# Side-chain changes in a minibinder against a META domain-containing protein

The target was a META domain-containing protein from Bacteroidota.

Target sequence: MKYITTIIVAFFLASCGAHMKNKQSINTSMNKKWELSAFGENKTSSNRPIYLDLSENGKVSGFVGCNRLMGTYVIESDNQIAFSQLGTTRMACGAKEMELEGQLLQLLSGTNSFTIENGKLNLSNGQSSAIFYEMSDNKIVNKYWKLTTLMGKEVEMADNQEREQYFILKSDHTITGFAGCNHFNGSYKLEEGNRIRFNENLAVTMKACLDGNNNESAFLKVFKMADNYTINGDVLKLNVGRRAPLAVFEAVYF

Starting binder sequence: MIQRFGFEVSGDPDLEEFDEAFIELIELFEEGRLTVDGSIFVFDRLEDQDRFFGKYPSLGFRIVPN

A model of the two together, with the target as the first chain:
Amino acid sequence: MKYITTIIVAFFLASCGAHMKNKQSINTSMNKKWELSAFGENKTSSNRPIYLDLSENGKVSGFVGCNRLMGTYVIESDNQIAFSQLGTTRMACGAKEMELEGQLLQLLSGTNSFTIENGKLNLSNGQSSAIFYEMSDNKIVNKYWKLTTLMGKEVEMADNQEREQYFILKSDHTITGFAGCNHFNGSYKLEEGNRIRFNENLAVTMKACLDGNNNESAFLKVFKMADNYTINGDVLKLNVGRRAPLAVFEAVYF
Amino acid sequence: MIQRFGFEVSGDPDLEEFDEAFIELIELFEEGRLTVDGSIFVFDRLEDQDRFFGKYPSLGFRIVPN
């Protein structure tokens, strides 16, 4: 009887102590900027990074698509979280930005659980989820890189081209962009010494290109060839070896 | 004279100034000097309110009746 009671008391104390350490470790892992990557399996795309900044004092802030966010959060266990007092600025943006914002805000207000593992934060309301990655502080990530020069030649939009050619590197290690006719996506890796590699086969949409724009093919080939970059302010160059740049880009801010 | 306000502006605001103003609100909120509910903001102290509205007169905040 005495030893059984002592074992039960020690078990409760050990369990309580382990629970407190887990919460403190979880808070430390949580207190970061988290860039939105996906709703469930559906990758998100935006010109400005959508992110949450979870502070150590239980405050959340961020950018949710069009508007800035602030509010509070409470970690209730090693897998339970709740958001409250959510408030935003009230600007109007395009339909895509407002849809992303509405979807994220609805998810946050219903969120009851989380997982955090290897720089990846998953928030869930039991029916849907949002996946975040630790926000990169690399100066070429999360910028809209507008193509200005391709193979030494200044780029002009074709008459029937719907928008400029560009790409964005995201904190989830994906690249997205517009090649002149089709959108493209894939993955990238950064290495020391301003080295960058793109996956060999970018996924490209299959829109028929009426203008016969060979610049799309040449632009996409840059990502196959490039092995390093140089950056000076808002000017980015993708290079192969020490030759003249394959392509030159200018950052655009929204 | 503490007012409830929405951070919503009409027209075409200076986005840099808009972002700076909201960052200041986040700092006050993290210090426990701002209350937030349903996109309505309330300063805890009149001094903070007067300083903020005086600093950003161009941003046209919407005053919400009590």
């Amino acid at each position: 009887m005495k030893y059984i009671t002592t074992i039960i008391v020690a078990f409760f104390l050990a369990s309580c102590g382990a629970h407190m350490k887990n919460k403190q470790s979880i808070n430390t892992s949580m207190n970061k900027k988290w860039e939105l990557s996906a709703f469930g399996e559906n990758k998100t795309s935006s010109n400005r990074p959508i992110y949450l900044d979870l502070s150590e004092n239980g405050k959340v802030s961020g950018f949710v698509g069009c508007n800035r966010l602030m509010g509070t959060y409470v970690i209730e266990s090693d897998n339970q979280i709740a958001f409250s007092q959510l408030g935003t600025t009230r600007m109007a943006c395009g339909a895509k930005e407002m849809e992303l914002e509405g979807q994220l805000l609805q998810l946050l207000s219903g969120t009851n659980s989380f997982t955090i593992e290897n720089g990846k934060l998953n928030l869930s309301n039991g029916q849907s989820s949002a996946i975040f990655y630790e926000m990169s502080d690399n100066k070429i990530v999360n910028k809209y890189w507008k193509l200005t020069t391709l193979m030494g030649k200044e780029v002009e939009m074709a008459d029937n081209q719907e928008r400029e050619q560009y790409f964005i590197l995201k904190s989830d290690h994906t690249i997205t962009g517009f090649a002149g006719c089709n959108h493209f996506n894939g993955s990238y890796k950064l290495e020391e010494g301003n080295r960058i590699r793109f996956n060999e086969n970018l996924a490209v949409t299959m829109k028929a290109c009426l203008d016969g724009n060979n610049n799309e093919s040449a632009f996409l080939k840059v990502f196959k060839m490039a092995d390093n970059y140089t950056i000076n302010g808002d000017v980015l160059k993708l290079n192969v070896g020490r030759r003249a740049p394959l392509a030159v880009f200018e950052a655009v801010y929204f | 004279m503490i007012q409830r306000f929405g951070f919503e502006v009409s027209g075409d605001p200076d986005l840099e100034e808009f972002d700076e103003a909201f960052i200041e609100l986040i700092e006050l909120f993290e210090e426990g000097r701002l209350t937030v509910d349903g996109s309505i903001f309330v300063f805890d102290r009149l001094e903070d309110q007067d300083r903020f509205f005086g600093k950003y007169p161009s941003l046209g905040f919407r005053i919400v009746p009590n």

All structures and binding effects described here were computed, and none was measured experimentally.

## 1. G6Y

The change G6Y, in the binder's first strand, was predicted to make it bind more tightly. Gly6 had made no lasting contact with the target, whereas Tyr6 lay against target Arg90, and binder Phe18 also gained contact with target Arg68. An aromatic ring offers a broad face to an arginine side chain, and tyrosine suits a strand better than glycine, so both effects may have helped. G6Y was carried forward.

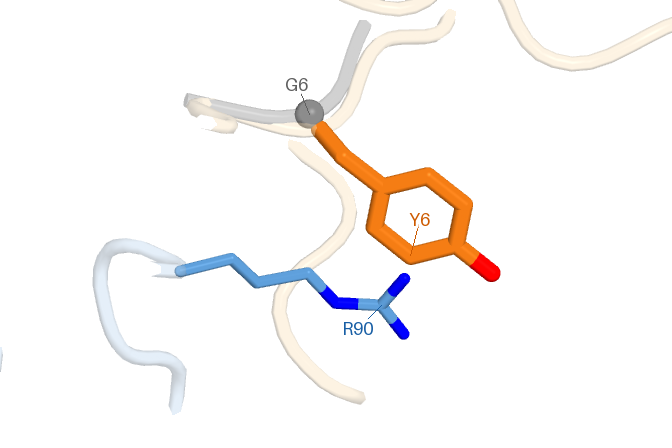
G6Y, with the old residue in gray, the new side chain in orange and target Arg90 in blue. Only one of the repeated predictions is pictured each time, with dashes for its possible hydrogen bonds; a bond that most other predictions lack is treated as absent in the text.

## 2. Y6E, F7N and F18D

Combining Y6E and F7N in the first strand with F18D in the helix gave a mutant predicted to bind much more weakly than the best design so far. Binder Tyr6 had rested on target Arg90, binder Phe7 on target Thr89, and binder Phe18 on target Arg68, Thr89 and Met91. The mutant could not be placed reliably on the target. Replacing these rings with polar groups probably removed useful packing, although no single change could be blamed. None was kept.

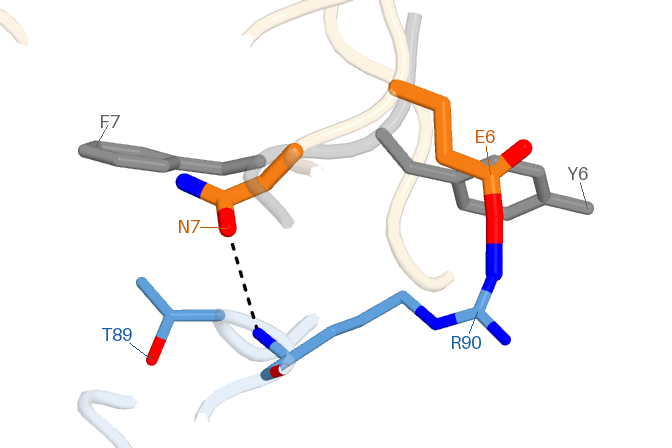
F7N and Y6E, shown with target Thr89 and Arg90.

## 3. F7T, L25M and F29S

This mutant carried F7T in the first strand with L25M and F29S in the helix. It was predicted to bind far more weakly and was discarded. Binder Phe7 had met target Thr89, binder Phe29 had covered target Lys59, Met70 and Gly71, and binder Leu25 had only grazed target Met70. No dependable binding arrangement emerged, leaving the new contacts unknown, but small hydroxyl-bearing residues plausibly could not fill the space the phenylalanines left.

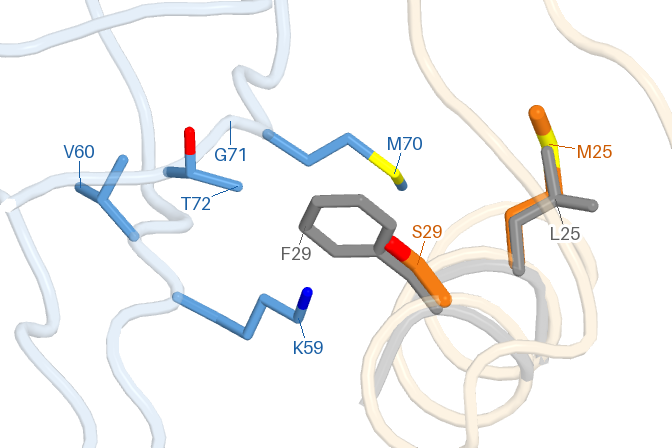
F29S and L25M, overlaid on the earlier design's complex, with target Lys59, Met70 and Gly71.

## 4. E30D

Shortening a helix side chain through E30D left predicted binding about the same. Binder Glu30 had formed hydrogen bonds with target Ser55 and Asn57 and leaned on target Lys59, while Asp30 scarcely reached the latter two. Binder Phe29 gained contact with target Thr72, but binder Glu8 lost its salt bridge to target Arg90 and binder Ile26 left target Ser61. The lost contacts seemed dispensable or compensated. Glu30 was retained.

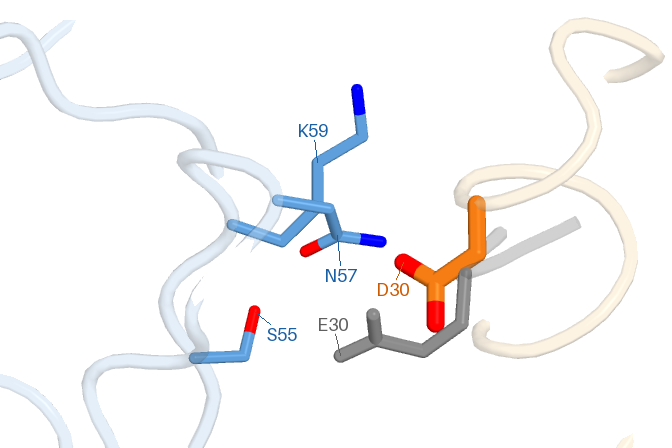
E30D beside target Ser55, Asn57 and Lys59.

## 5. F7Q, E30Y and V36I

With F7Q in the first strand, E30Y in the helix and V36I in the second strand, the binder was predicted to bind much more weakly. Gln7 preserved the contact with target Thr89 and the backbone hydrogen bond to target Arg90. Binder Tyr30 hydrogen-bonded to target Ser61 in place of Ser55 and Asn57, and binder Ile36 still touched target Met70 but not Gly87. Binder Glu8 and Phe18 also lost target Arg90 and Arg68, respectively. The cost could not be assigned to one change, and all were dropped.

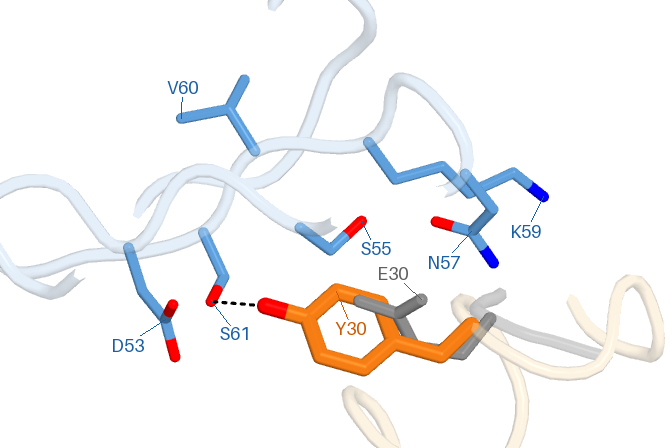
E30Y among target residues including Ser55, Asn57, Lys59 and Ser61.

## 6. L15F, E30Q and F41M

The helix changes L15F and E30Q, together with F41M in the third strand, produced a mutant predicted to bind more weakly. Binder Leu15 had brushed target Met91, but Phe15 found no stable partner. Binder Gln30 retained only part of the glutamate's hydrogen bonding. Binder Met41 stayed on target Met70 but lacked the phenylalanine's contact with target Thr88, and binder Phe22 lost target Leu69. Thinner packing may have contributed, and the mutant was set aside.

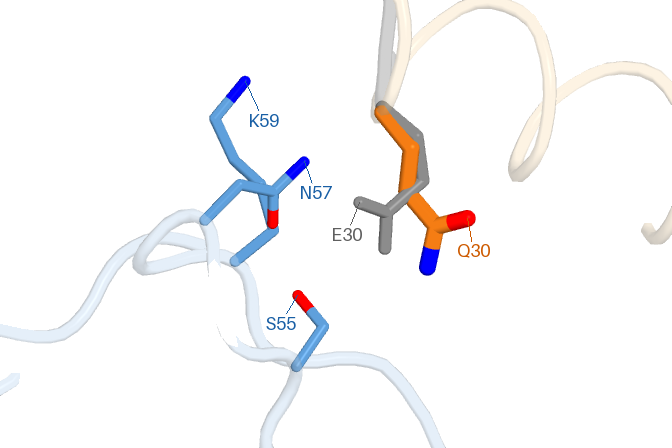
E30Q with target Ser55, Asn57 and Lys59.

## 7. D19K

After the charge reversal D19K in the helix, the binder was predicted to bind far more weakly. Asp19 had formed a salt bridge with target Arg68, whereas Lys19 made no persistent contact. Binder Phe18 also lost that arginine, and binder Val9 lost its backbone hydrogen bond to target Arg90. A positive charge near target Arg68 probably caused repulsion that disturbed neighbouring contacts. Asp19 stayed in the design.

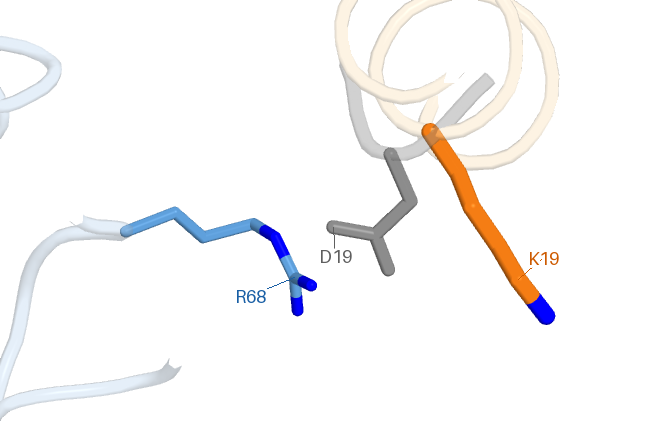
D19K and target Arg68.

## 8. G38N

The loop mutant G38N was predicted to bind more tightly than the best design so far. Gly38 had hardly reached target Leu86, but now the backbones of binder Asn38 and Ser39 both hydrogen-bonded to its backbone. Binder Asp37 gained contact with target Gln85, and binder Ile26 with target Met70, although binder Glu8 lost its salt bridge to target Arg90. Because the new hydrogen bonds involved the main chain, asparagine may have acted by favoring a suitable loop shape. G38N was kept alongside G6Y.

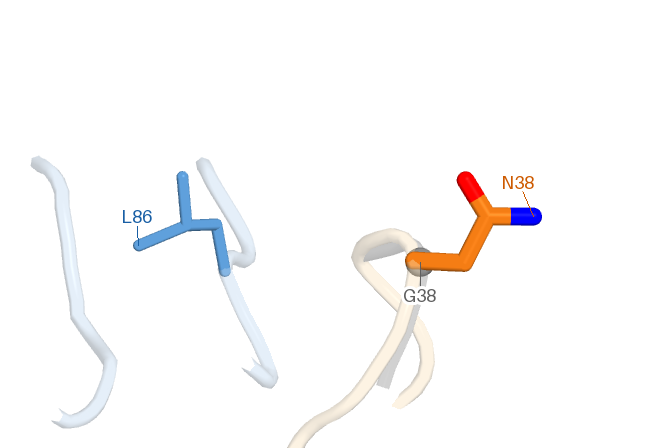
G38N next to target Leu86.

## 9. F22H

Introducing F22H in the helix gave a binder predicted to bind much more weakly. Phe22 had spanned target Arg68, Leu69, Met70 and Thr89. Of these, His22 kept only Arg68, to which it added a hydrogen bond. Binder Leu34 also lost target Met70, while binder Val36 gained contact with target Gly87. The smaller, more polar ring apparently could not replace broad nonpolar packing, and the change was not adopted.

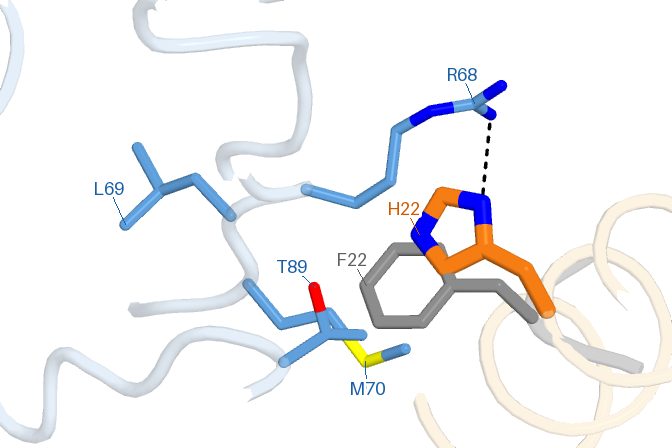
F22H with target Arg68, Leu69, Met70 and Thr89.

## 10. F29W

The mutant F29W, with a larger ring on the helix, was predicted to bind more weakly. Trp29 still covered target Lys59, Met70 and Gly71 and added a backbone hydrogen bond with that lysine. However, binder Phe22, Ile26 and Glu30 lost contact with target Leu69, Ser61 and Lys59, respectively. The bulky indole may have shifted the helix at its neighbours' expense. Binder Phe29 was retained.

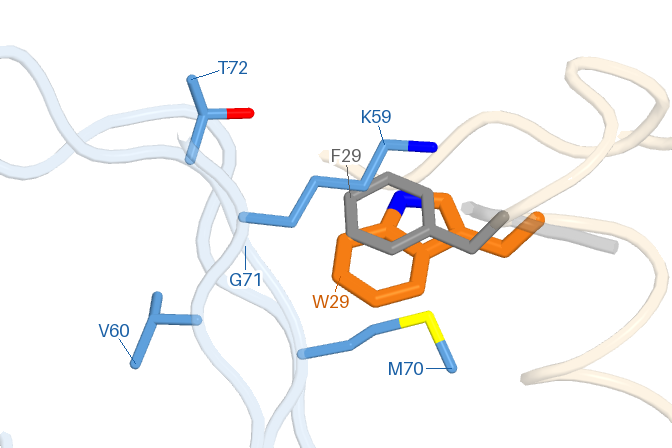
F29W against target Lys59, Val60, Met70, Gly71 and Thr72.

## 11. V9D, L15F and F29W

Here V9D, in the loop after the first strand, accompanied the helix changes L15F and F29W. The mutant was predicted to bind far more weakly and was dropped. Binder Asp9 still touched target Met91 but lacked valine's backbone hydrogen bond to target Arg90. Binder Phe15 reached target Phe254, binder Trp29 added target Val60, and binder Asp19 paired with target Arg48, yet binder Phe22, Glu30 and Leu34 each lost packing. The decline exceeded that of F29W alone, suggesting a further cost from V9D, L15F or both.

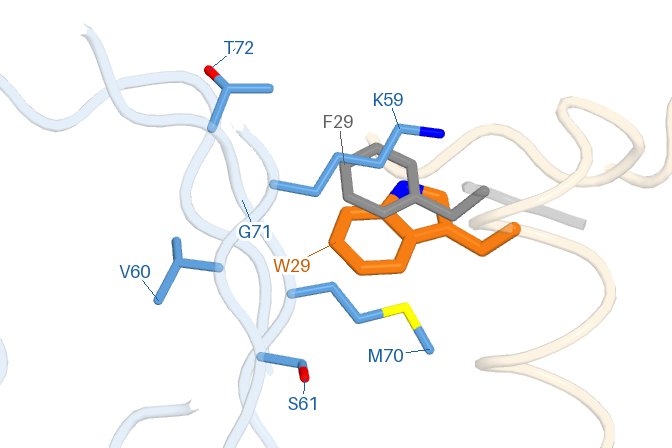
F29W with target residues including Lys59, Val60, Met70 and Gly71.

## 12. E8D, F22W and S39D

A mutant with E8D in the first strand, F22W in the helix and S39D in a loop was predicted to bind more weakly. Binder Asp8 only skimmed target Arg90, where glutamate had packed, while binder Trp22 kept the phenylalanine's partners. Binder Asp39 formed a salt bridge with target Arg90 but lost serine's backbone bond to target Leu86. Binder Val9 lost its backbone bond too, and binder Phe41 left target Thr88. These losses may have outweighed the new charge pair, and the mutant was not kept.

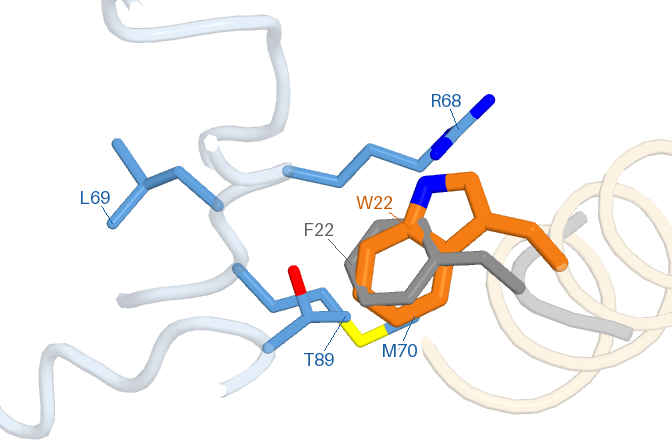
F22W beside target Arg68, Leu69, Met70 and Thr89.

## 13. Y6Q

With Y6Q in the first strand, the binder was predicted to bind more weakly. Gln6 lay against target Arg90 just as Tyr6 had, so the contacts did not explain the difference. Tyrosine's advantage over both glycine and glutamine was consistent with a preference for a rigid aromatic face, and it remained in place.

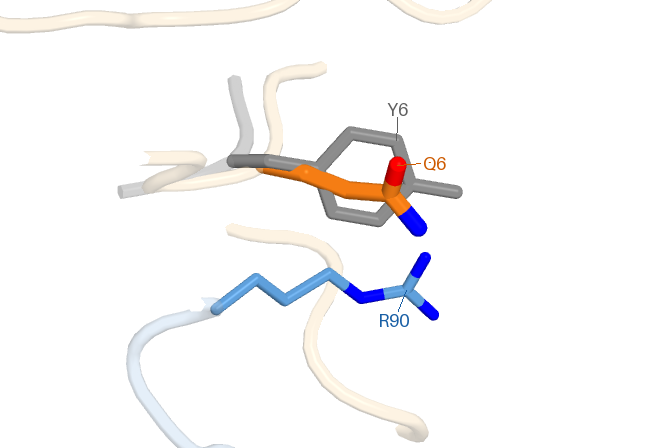
Y6Q alongside target Arg90.

## 14. E8D, F18M and L25F

Joining E8D in the first strand to F18M and L25F in the helix yielded a mutant predicted to bind more tightly. Binder Asp8 restored the salt bridge to target Arg90, and binder Phe25 settled onto target Met70, which leucine had only grazed. Binder Met18 kept target Met91 but gave up Thr89.

Nearby, binder Phe22 exchanged target Leu69 and Met70 for Met91, binder Ile26 reached target Arg68, and binder Glu30 hydrogen-bonded to target Ser61. Binder Asp19 lost its salt bridge to target Arg68, suggesting that D19K had cost more than that pairing alone. The new ring on target Met70 may have helped, but no change was tested in isolation. All three were carried forward.

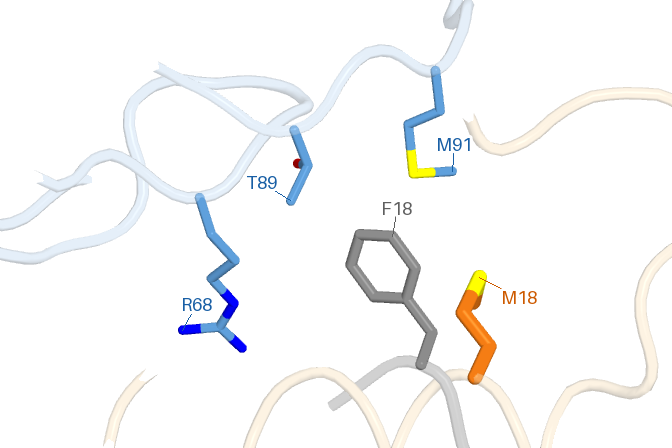
F18M with target Arg68, Thr89 and Met91.

## 15. D8Y

The first-strand mutant D8Y was predicted to bind more weakly than the best design so far. Tyr8 still touched target Arg90 but could not form aspartate's salt bridge. Binder Arg62 no longer sat close to that like-charged arginine, yet any relief seemed insufficient. An acidic side chain appeared to suit this position better than a ring, and binder Asp8 was kept.

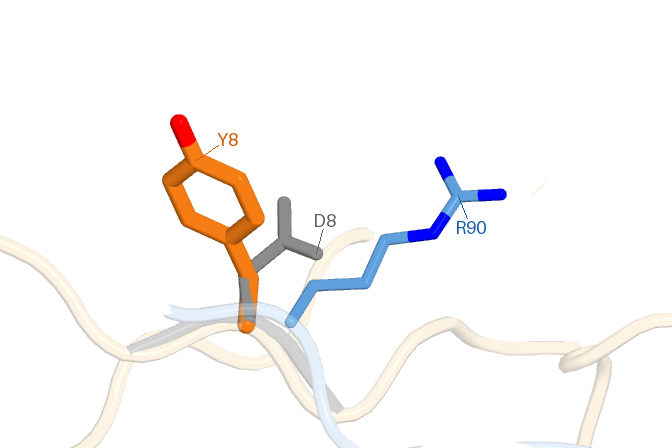
D8Y next to target Arg90.

## 16. I26L

The helix change I26L exchanged one isomer for another, and the mutant was predicted to bind more weakly. Ile26 had rested on target Arg68 and Met70, whereas Leu26 met target Ser61 and Met70. Binder Phe22 lost target Met91, and binder Glu30 lost its hydrogen bond to target Ser61. With size unchanged, the position of the branch probably mattered. Isoleucine was retained.

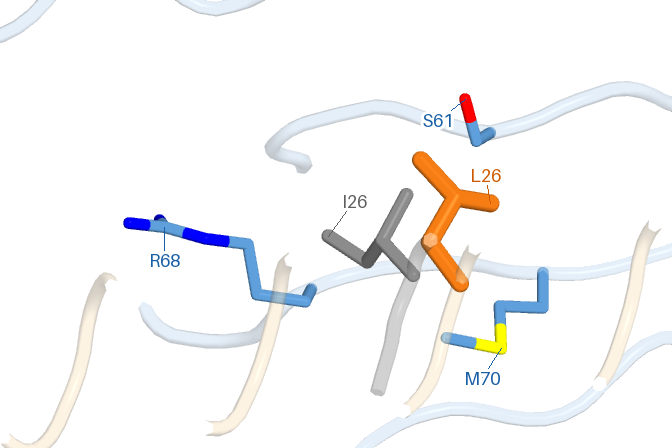
I26L among target Ser61, Arg68 and Met70.

## The final design and the target's preferences

The best design overall carried G6Y, E8D, F18M, L25F and G38N. It was predicted to bind much more tightly than the starting design, and its interface was modelled with confidence.

Final binder sequence: MIQRFYFDVSGDPDLEEMDEAFIEFIELFEEGRLTVDNSIFVFDRLEDQDRFFGKYPSLGFRIVPN

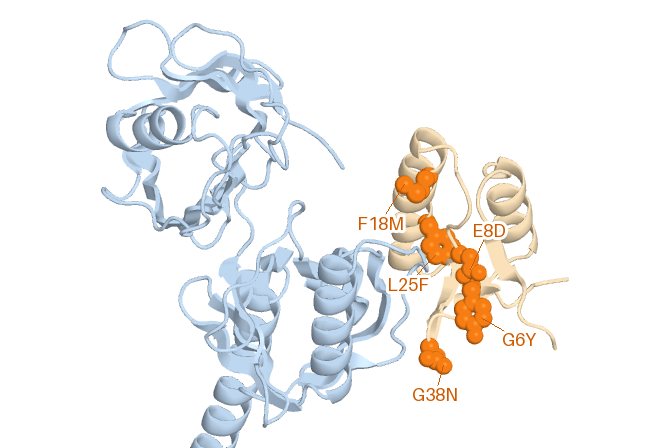
The final complex, with the target in pale blue, the binder in pale orange and side chains differing from the start as orange spheres.

The predictions favored a nonpolar surface around target Met70, supplied by binder Phe25, Ile26, Phe29, Val36 and Phe41 and extended toward target Met91 by binder Phe22 and Met18. Fit mattered within this surface: phenylalanine was preferred to histidine at binder position 22 and to tryptophan at 29, and isoleucine to leucine at 26.

They also favored backbone pairing, with binder Phe7 and Val9 bonded to target Arg90 and binder Asn38 and Ser39 to target Leu86. The side chain of target Arg90 was best served by an aromatic residue at binder position 6 and an acidic one at 8, while binder position 30 accepted either acidic residue.

The predictions argued against a positive charge at binder position 19, near target Arg68, and, on the evidence of combined changes only, against polar replacements for binder Phe7. An added hydrogen bond or salt bridge generally did not pay when the surrounding packing or backbone pairing was lost without replacement.